# Reshaping a minibinder against a heavy metal transporter

The target was a heavy metal transporter from Burkholderiales, or possibly one domain of it: MIKLSIPDMSCGHCAGVITKTIKELDHDAVIAFDMPARTALLNTTAAQERVVASLADAGYPATVAR

The starting binder had 89 residues: GIEVEIQNIDPNMSDEEIENFLVSKAKKVLKEFGFDPSDFKFDLEQEDRDRYYMLGISRKSGEPFDSPERPISEEKRDALLEKLMELNQ

The predicted pose of the binder on its target:
């Protein structure tokens, strides 16, 4: 379980783009979003660095929020 | 509000059956965490190409899940989201 901070996530459309980006890496990934906090919880087998890189490429730079 | 991605829905269920099933499960989780489910609204949106749903959960008042009068810890908030993600199982 990874917690991501995604400061540029401002709307439901953003959550959809982020979900699609992650599903392309891992079709079985499970995602939940906290929109006011601009964070997401992610359960995936994809490498953390690949997730962050792919989100940045999609326009959503993310950091791991520990 | 929060948004939860939901997959693995029985393809034989109608849209109404899917919504009722997911909303019922989400209400149980909210009650388990000490929330009153009647304070919340639920929005289910189907994604056209990937055959998954986005379940939106937010207070009817428009206020965040926590408030200055009734704060919840980051741990409890994360645990709530984790429990809702289990609806995919």
């Amino acid at each position: 379980m990874i917690k991501l901070s995604i400061p540029d996530m401002s709307c439901g459309h953003c959550a959809g783009v982020i979900t699609k980006t992650i599903k392309e890496l891992d079709h079985d990934a499970v995602i939940a979003f906290d929109m006011p906090a601009r964070t997401a919880l992610l359960n995936t087998t994809a490498a953390q660095e690949r997730v962050v890189a792919s989100l940045a490429d999609a326009g959503y730079p993310a950091t791991v929020a520990r | 509000g929060i948004e939860v991605e939901i997959q693995n829905i029985d393809p034989n269920m109608s849209d109404e059956e899917i919504e009722n099933f997911l909303v019922s499960k989400a209400k149980k989780v909210l009650k388990e965490f000490g929330f009153d489910p009647s304070d919340f609204k639920f929005d289910l949106e189907q994604e056209d190409r990937d055959r998954y749903y986005m379940l939106g959960i937010s207070r009817k008042s428009g206020e965040p899940f926590d408030s200055p009068e009734r704060p919840i810890s980051e741990e409890k908030r994360d645990a709530l989201l984790e429990k809702l993600m289990e609806l995919n199982q």

The site centred on the target's strand from Val30 to Asp34, flanked by Lys3 and Leu41 on one side and a helix bearing Thr19 and Lys23 on the other. The binder's first strand paired with that target strand, and its second helix lay across the adjoining sheet.

All structures and outcomes here came from computation, and none from measurement. Each trial modified the best design so far, which we'll call the parent.

## Met85 to Phe

We began in the binder's second helix with Met85 to Phe, and the binder was predicted to engage the target less readily. Methionine rested against the target's Met1, Val30, Ile31, Ala32 and Leu41. Phenylalanine kept those neighbours and added Asn43, but a rigid ring perhaps fitted this patch less comfortably than a flexible chain. Met85 stayed.

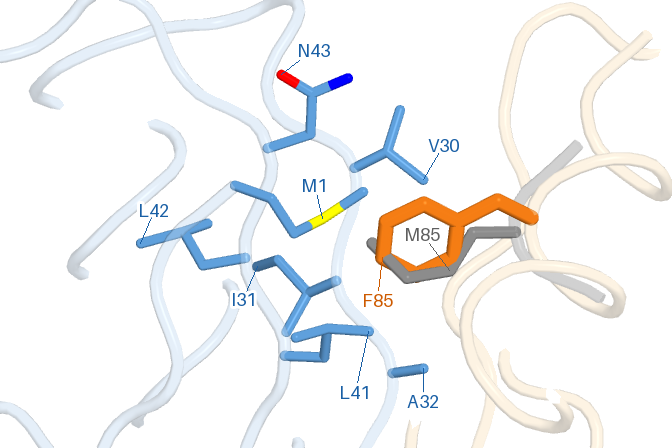
Binder Met85 to Phe near target Met1, Val30, Ala32 and Leu41, with the old side chain gray, the new one orange and target residues blue. Dashes in these pictures mark polar contacts in a single prediction; only those that persist from model to model count as bonds in the text.

## Glu5 to Val

With Glu5 to Val, in the first strand, the binder was predicted to bind more tightly than the parent. Glutamate had formed a salt bridge with the target's Lys23. Valine gave that up, kept the side-chain contact and backbone hydrogen bond with target Ile31, and reached Thr19. A nonpolar residue that favors strands was plausibly worth more here than an exposed charge pair. This became the parent.

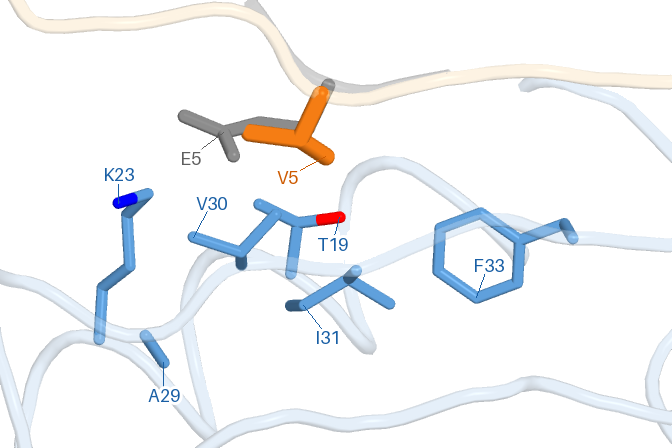
Binder Glu5 to Val beside target Thr19, Lys23 and Ile31.

## Leu81 to Tyr

For Leu81 to Tyr, in the second helix, the prediction was a large loss of affinity. Leucine touched the target's Ala32, Asp34 and Leu41. Tyrosine gained a hydrogen bond to Asp34 but lost Ala32, and contacts shifted as far away as binder Gln7. The ring was probably too bulky, so Leu81 remained.

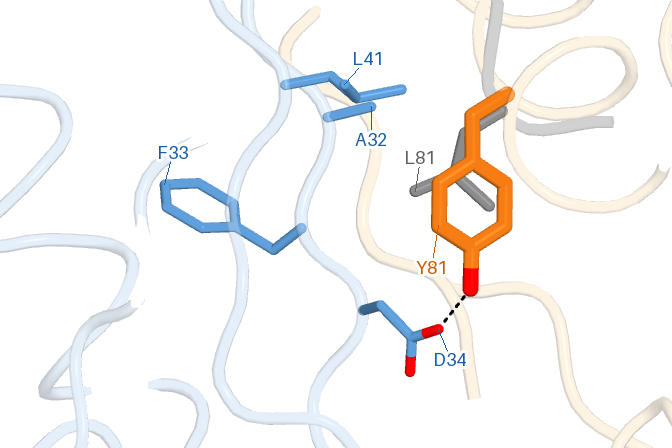
Binder Leu81 to Tyr near target Ala32, Asp34 and Leu41.

## Val4 to Ile

With Val4 to Ile, in the first strand, the modelled binder held the target about as before. Both side chains only grazed the target's Ile31 and Ala32, so the extra carbon apparently found little to do. The parent stood.

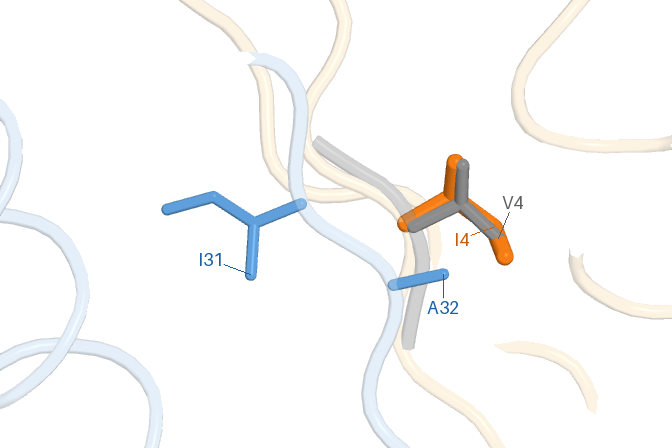
Binder Val4 to Ile beside target Ile31 and Ala32.

## Tyr52 to Arg and Arg77 to Tyr

Together, Tyr52 to Arg and Arg77 to Tyr were predicted to loosen binding. In the third strand, Tyr52 had leaned on the target's Thr19 and Lys23, whereas arginine merely brushed them and Lys20, bringing positive charge near two lysines. In the second helix, Tyr77 replaced a salt bridge to target Asp34 with a hydrogen bond and packing. Either substitution could have been responsible, and neither was kept.

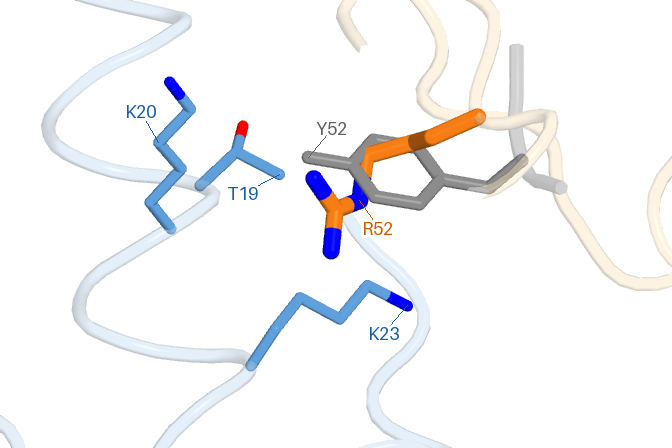
Binder Tyr52 to Arg near target Thr19, Lys20 and Lys23.

## Arg77 to Leu

Arg77 to Leu brought a predicted gain of affinity. The salt bridge to target Asp34 disappeared, and leucine hardly reached that residue. Elsewhere, binder Leu81 lost touch with Asp34, while binder Pro64 met target Pro36. The shorter side chain may have let the proteins settle together differently. We carried Leu77 forward.

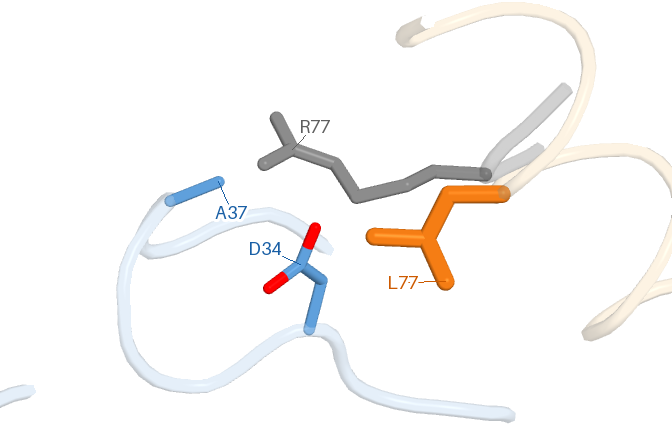
Binder Arg77 to Leu near target Asp34 and Ala37.

## Asp78 to Ile

After Asp78 to Ile, one position along, the binder was expected to bind less readily. Aspartate had lain against the target's Lys3 and formed a salt bridge with it, while isoleucine only skimmed Lys3 and Leu41. This charge pair seemed to matter, and Asp78 stayed.

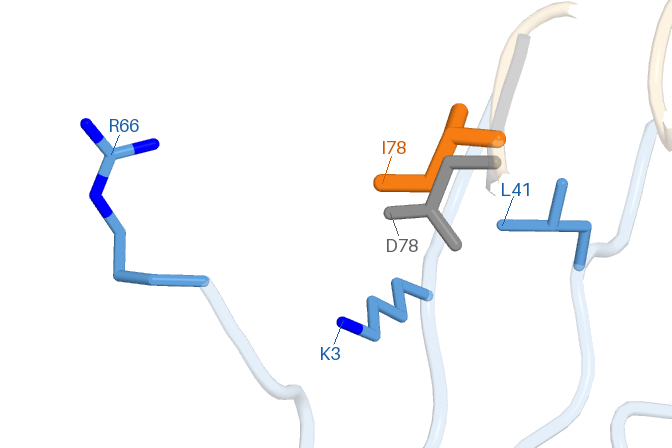
Binder Asp78 to Ile near target Lys3 and Leu41.

## Tyr52 to Trp and Ser67 to Glu

Tyr52 to Trp with Ser67 to Glu was computed to be on par with the parent. The larger ring added target Lys20 to Thr19 and Lys23, and loop position 67 made no lasting contact either way. Meanwhile, binder Pro64 lost target Pro36, and binder Asp78 lost its packing against target Lys3. Gains and losses may have cancelled, and the pair was set aside.

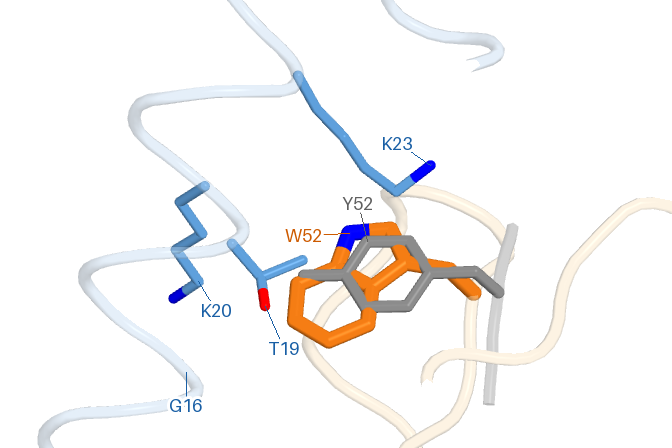
Binder Tyr52 to Trp beside target Thr19, Lys20 and Lys23.

## Met54 to Leu

Met54 to Leu, in the third strand, produced no real change in predicted affinity. Methionine touched the target's Phe33, whereas leucine just grazed Gly16 and Thr19. That particular contact appeared dispensable, but the parent was retained.

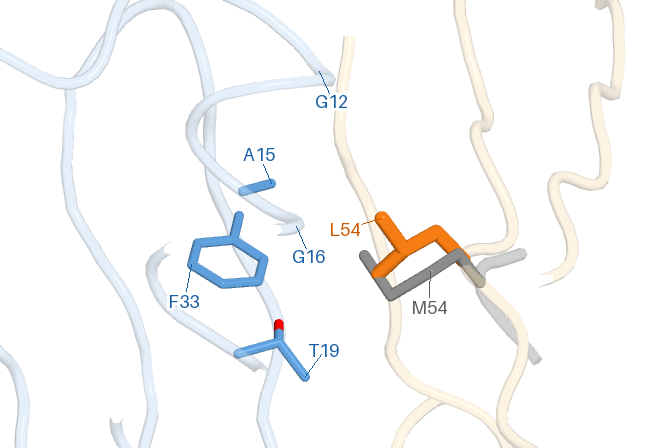
Binder Met54 to Leu near target Gly16, Thr19 and Phe33.

## Met85 to Glu

With Met85 to Glu, the modelled binder took to the target far less readily. Glutamate made a hydrogen bond to the backbone of target Ala32 but lost Met1 and Leu41, and binder Val4, Gln7 and Tyr52 also shed contacts. Stripping water from a charge in this greasy patch was presumably costly. Methionine remained.

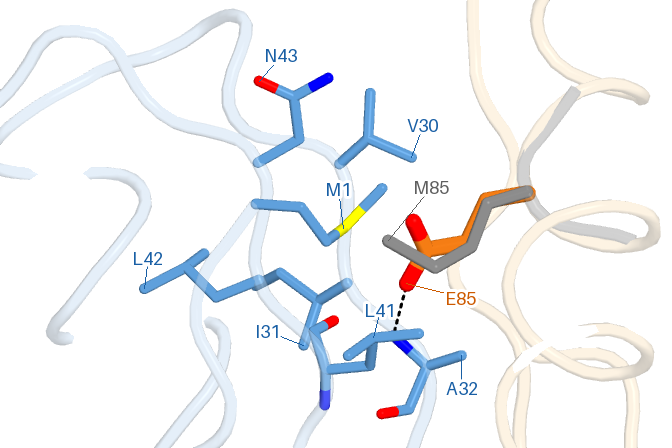
Binder Met85 to Glu among target Met1, Val30, Ala32 and Leu41.

## Glu47 to Asp

With Glu47 to Asp, in the second strand, the binder was expected to bind about as tightly as the parent. Glutamate had no consistent partner, while aspartate formed a salt bridge with the target's Lys20. Exposure to water may explain why that added so little. The substitution was not kept.

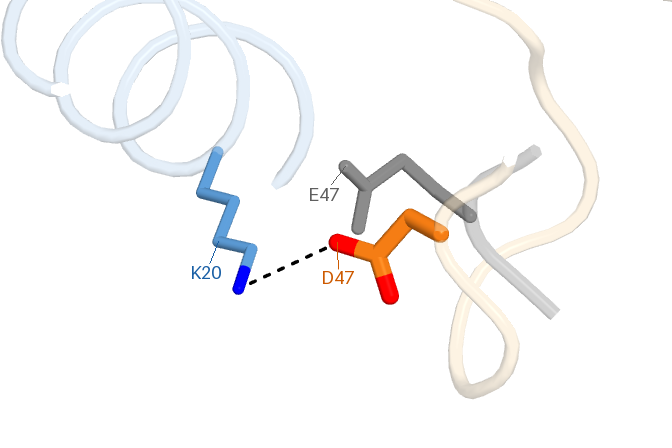
Binder Glu47 to Asp near target Lys20.

## Tyr52 to Trp and Glu69 to Gln

For Tyr52 to Trp with Glu69 to Gln, the prediction was a gain of affinity. Tryptophan covered the target's Thr19 and Lys23, as tyrosine had, and loop position 69 had no stable contact before or after. The contacts did not explain the gain, and since Trp52 had been neutral alongside Glu67, we could not credit it alone. Both substitutions entered the parent.

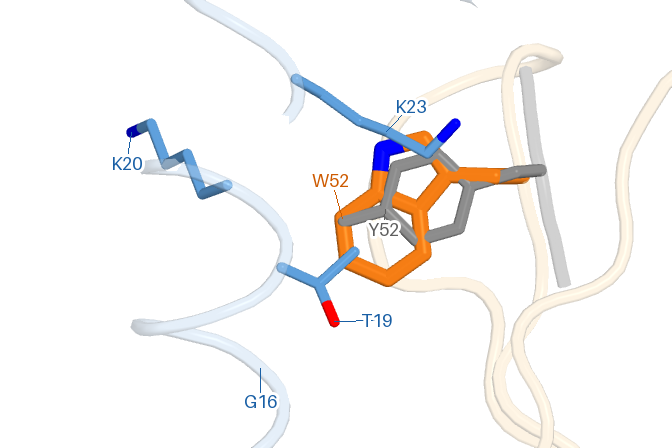
Binder Tyr52 to Trp beside target Thr19 and Lys23.

## Met54 to Trp

After Met54 to Trp, the binder was expected to bind much less readily. In this parent, methionine touched the target's Ala15. Tryptophan added Gly16, Thr19 and Phe33, but probably crowded the space beside the target's helix. More contact did not mean a better fit, and Met54 stayed.

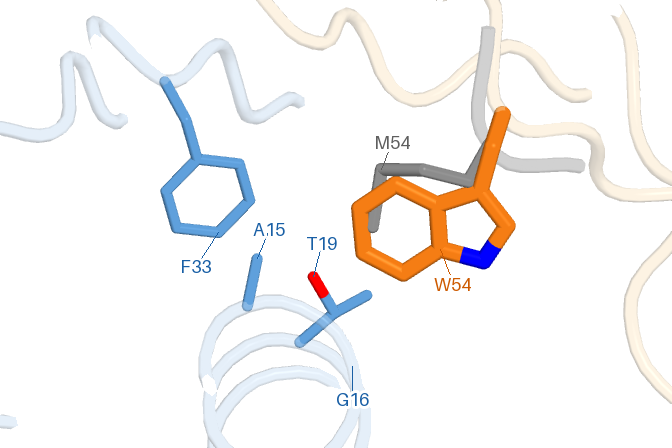
Binder Met54 to Trp near target Ala15, Gly16, Thr19 and Phe33.

## Met54 to Leu and Leu77 to Arg

Met54 to Leu with Leu77 to Arg gave a looser predicted grip than the parent's. Leu54 preserved the contact with target Ala15. Arg77 restored the salt bridge to target Asp34, and binder Pro64 parted from target Pro36. Given the earlier single substitutions at both positions, arginine was the likelier cause. Neither was adopted.

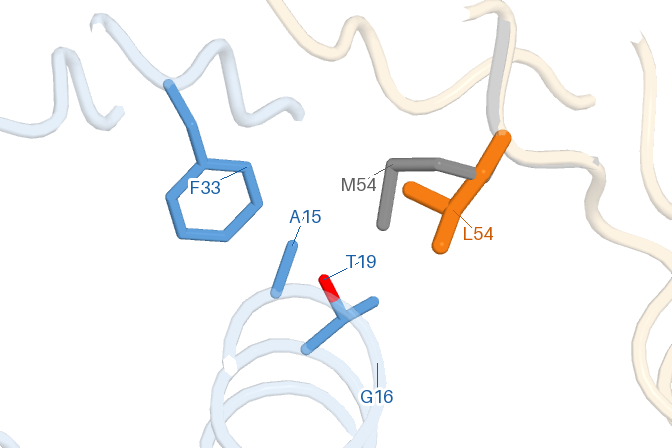
Binder Met54 to Leu near target Ala15 and Phe33.

## Val29 to Ile

Val29 to Ile, in the first helix, left predicted affinity essentially unchanged. Neither residue made sustained contact with the target, as one might expect away from the interface. We kept the parent.

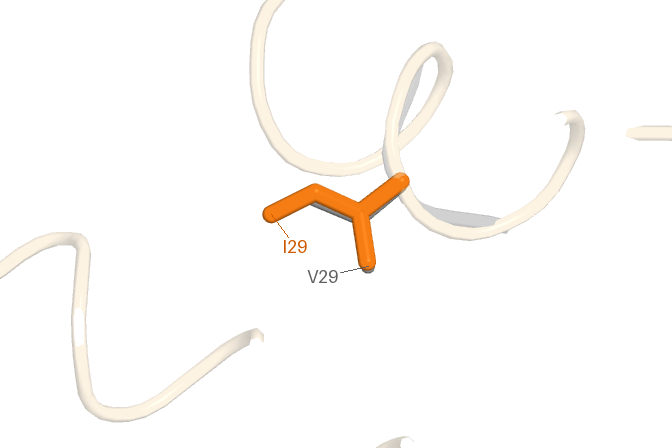
Binder Val29 to Ile, with no target residue close enough to draw.

## Gly1 to Ser and Glu3 to Met

With Gly1 to Ser and Glu3 to Met, at the binder's N-terminus, modelled binding was much as before. Their backbone hydrogen bonds, to target Met35 and Phe33 respectively, survived. Met3 lay against both residues, as glutamate had, and also reached target Gly12. The backbone pairing seemed to matter more than these side chains, and the parent stood.

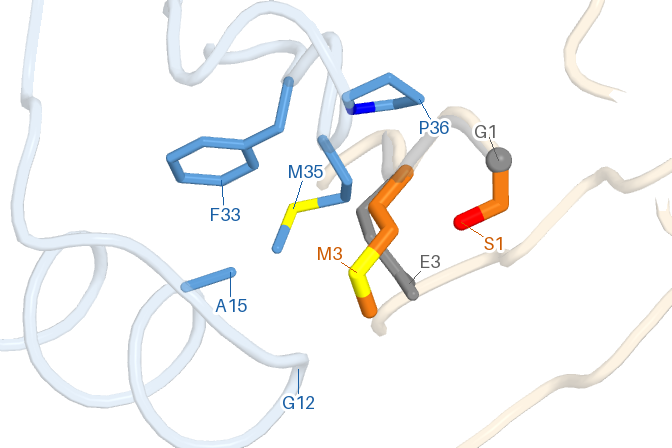
Binder Gly1 to Ser and Glu3 to Met near target Gly12, Phe33 and Met35.

## What this target wants

The best design combined Glu5 to Val, Tyr52 to Trp, Glu69 to Gln and Arg77 to Leu. It was predicted to bind far better than the start, with a confidently modelled interface.

Its sequence was: GIEVVIQNIDPNMSDEEIENFLVSKAKKVLKEFGFDPSDFKFDLEQEDRDRWYMLGISRKSGEPFDSPQRPISEEKLDALLEKLMELNQ

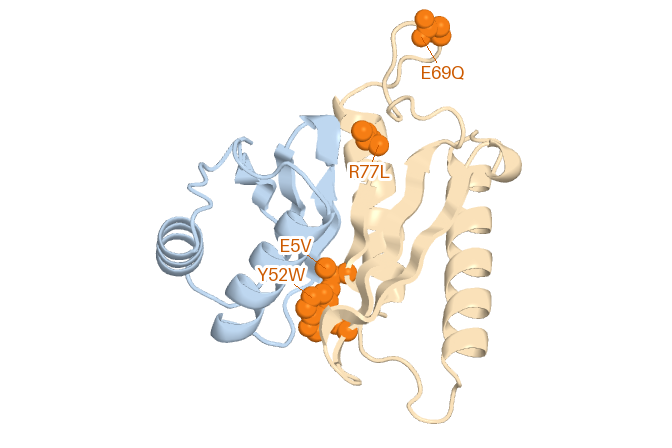
The final complex, with the target pale blue, the binder pale orange and side chains that differ from the start as orange spheres.

The predictions favored a paired strand, with binder positions 1, 3 and 5 making backbone hydrogen bonds to target Met35, Phe33 and Ile31, and a small nonpolar side chain at 5. In the second helix, they favored aliphatic Leu81 and flexible Met85 over the target's Ala32 and Leu41, acidic Asp78 facing target Lys3, and leucine over arginine at 77. Against the target's helix, they supported an aromatic ring at 52, with tryptophan improving the design only in company with Gln69, and a medium-sized nonpolar residue at 54.

They argued against bulky rings at 54, 81 and 85, a negative charge at 85, and replacing the acid at 78 with isoleucine. Salt bridges had to be judged individually: the one from binder Asp78 appeared worth keeping, while the design improved without those from positions 5 and 77.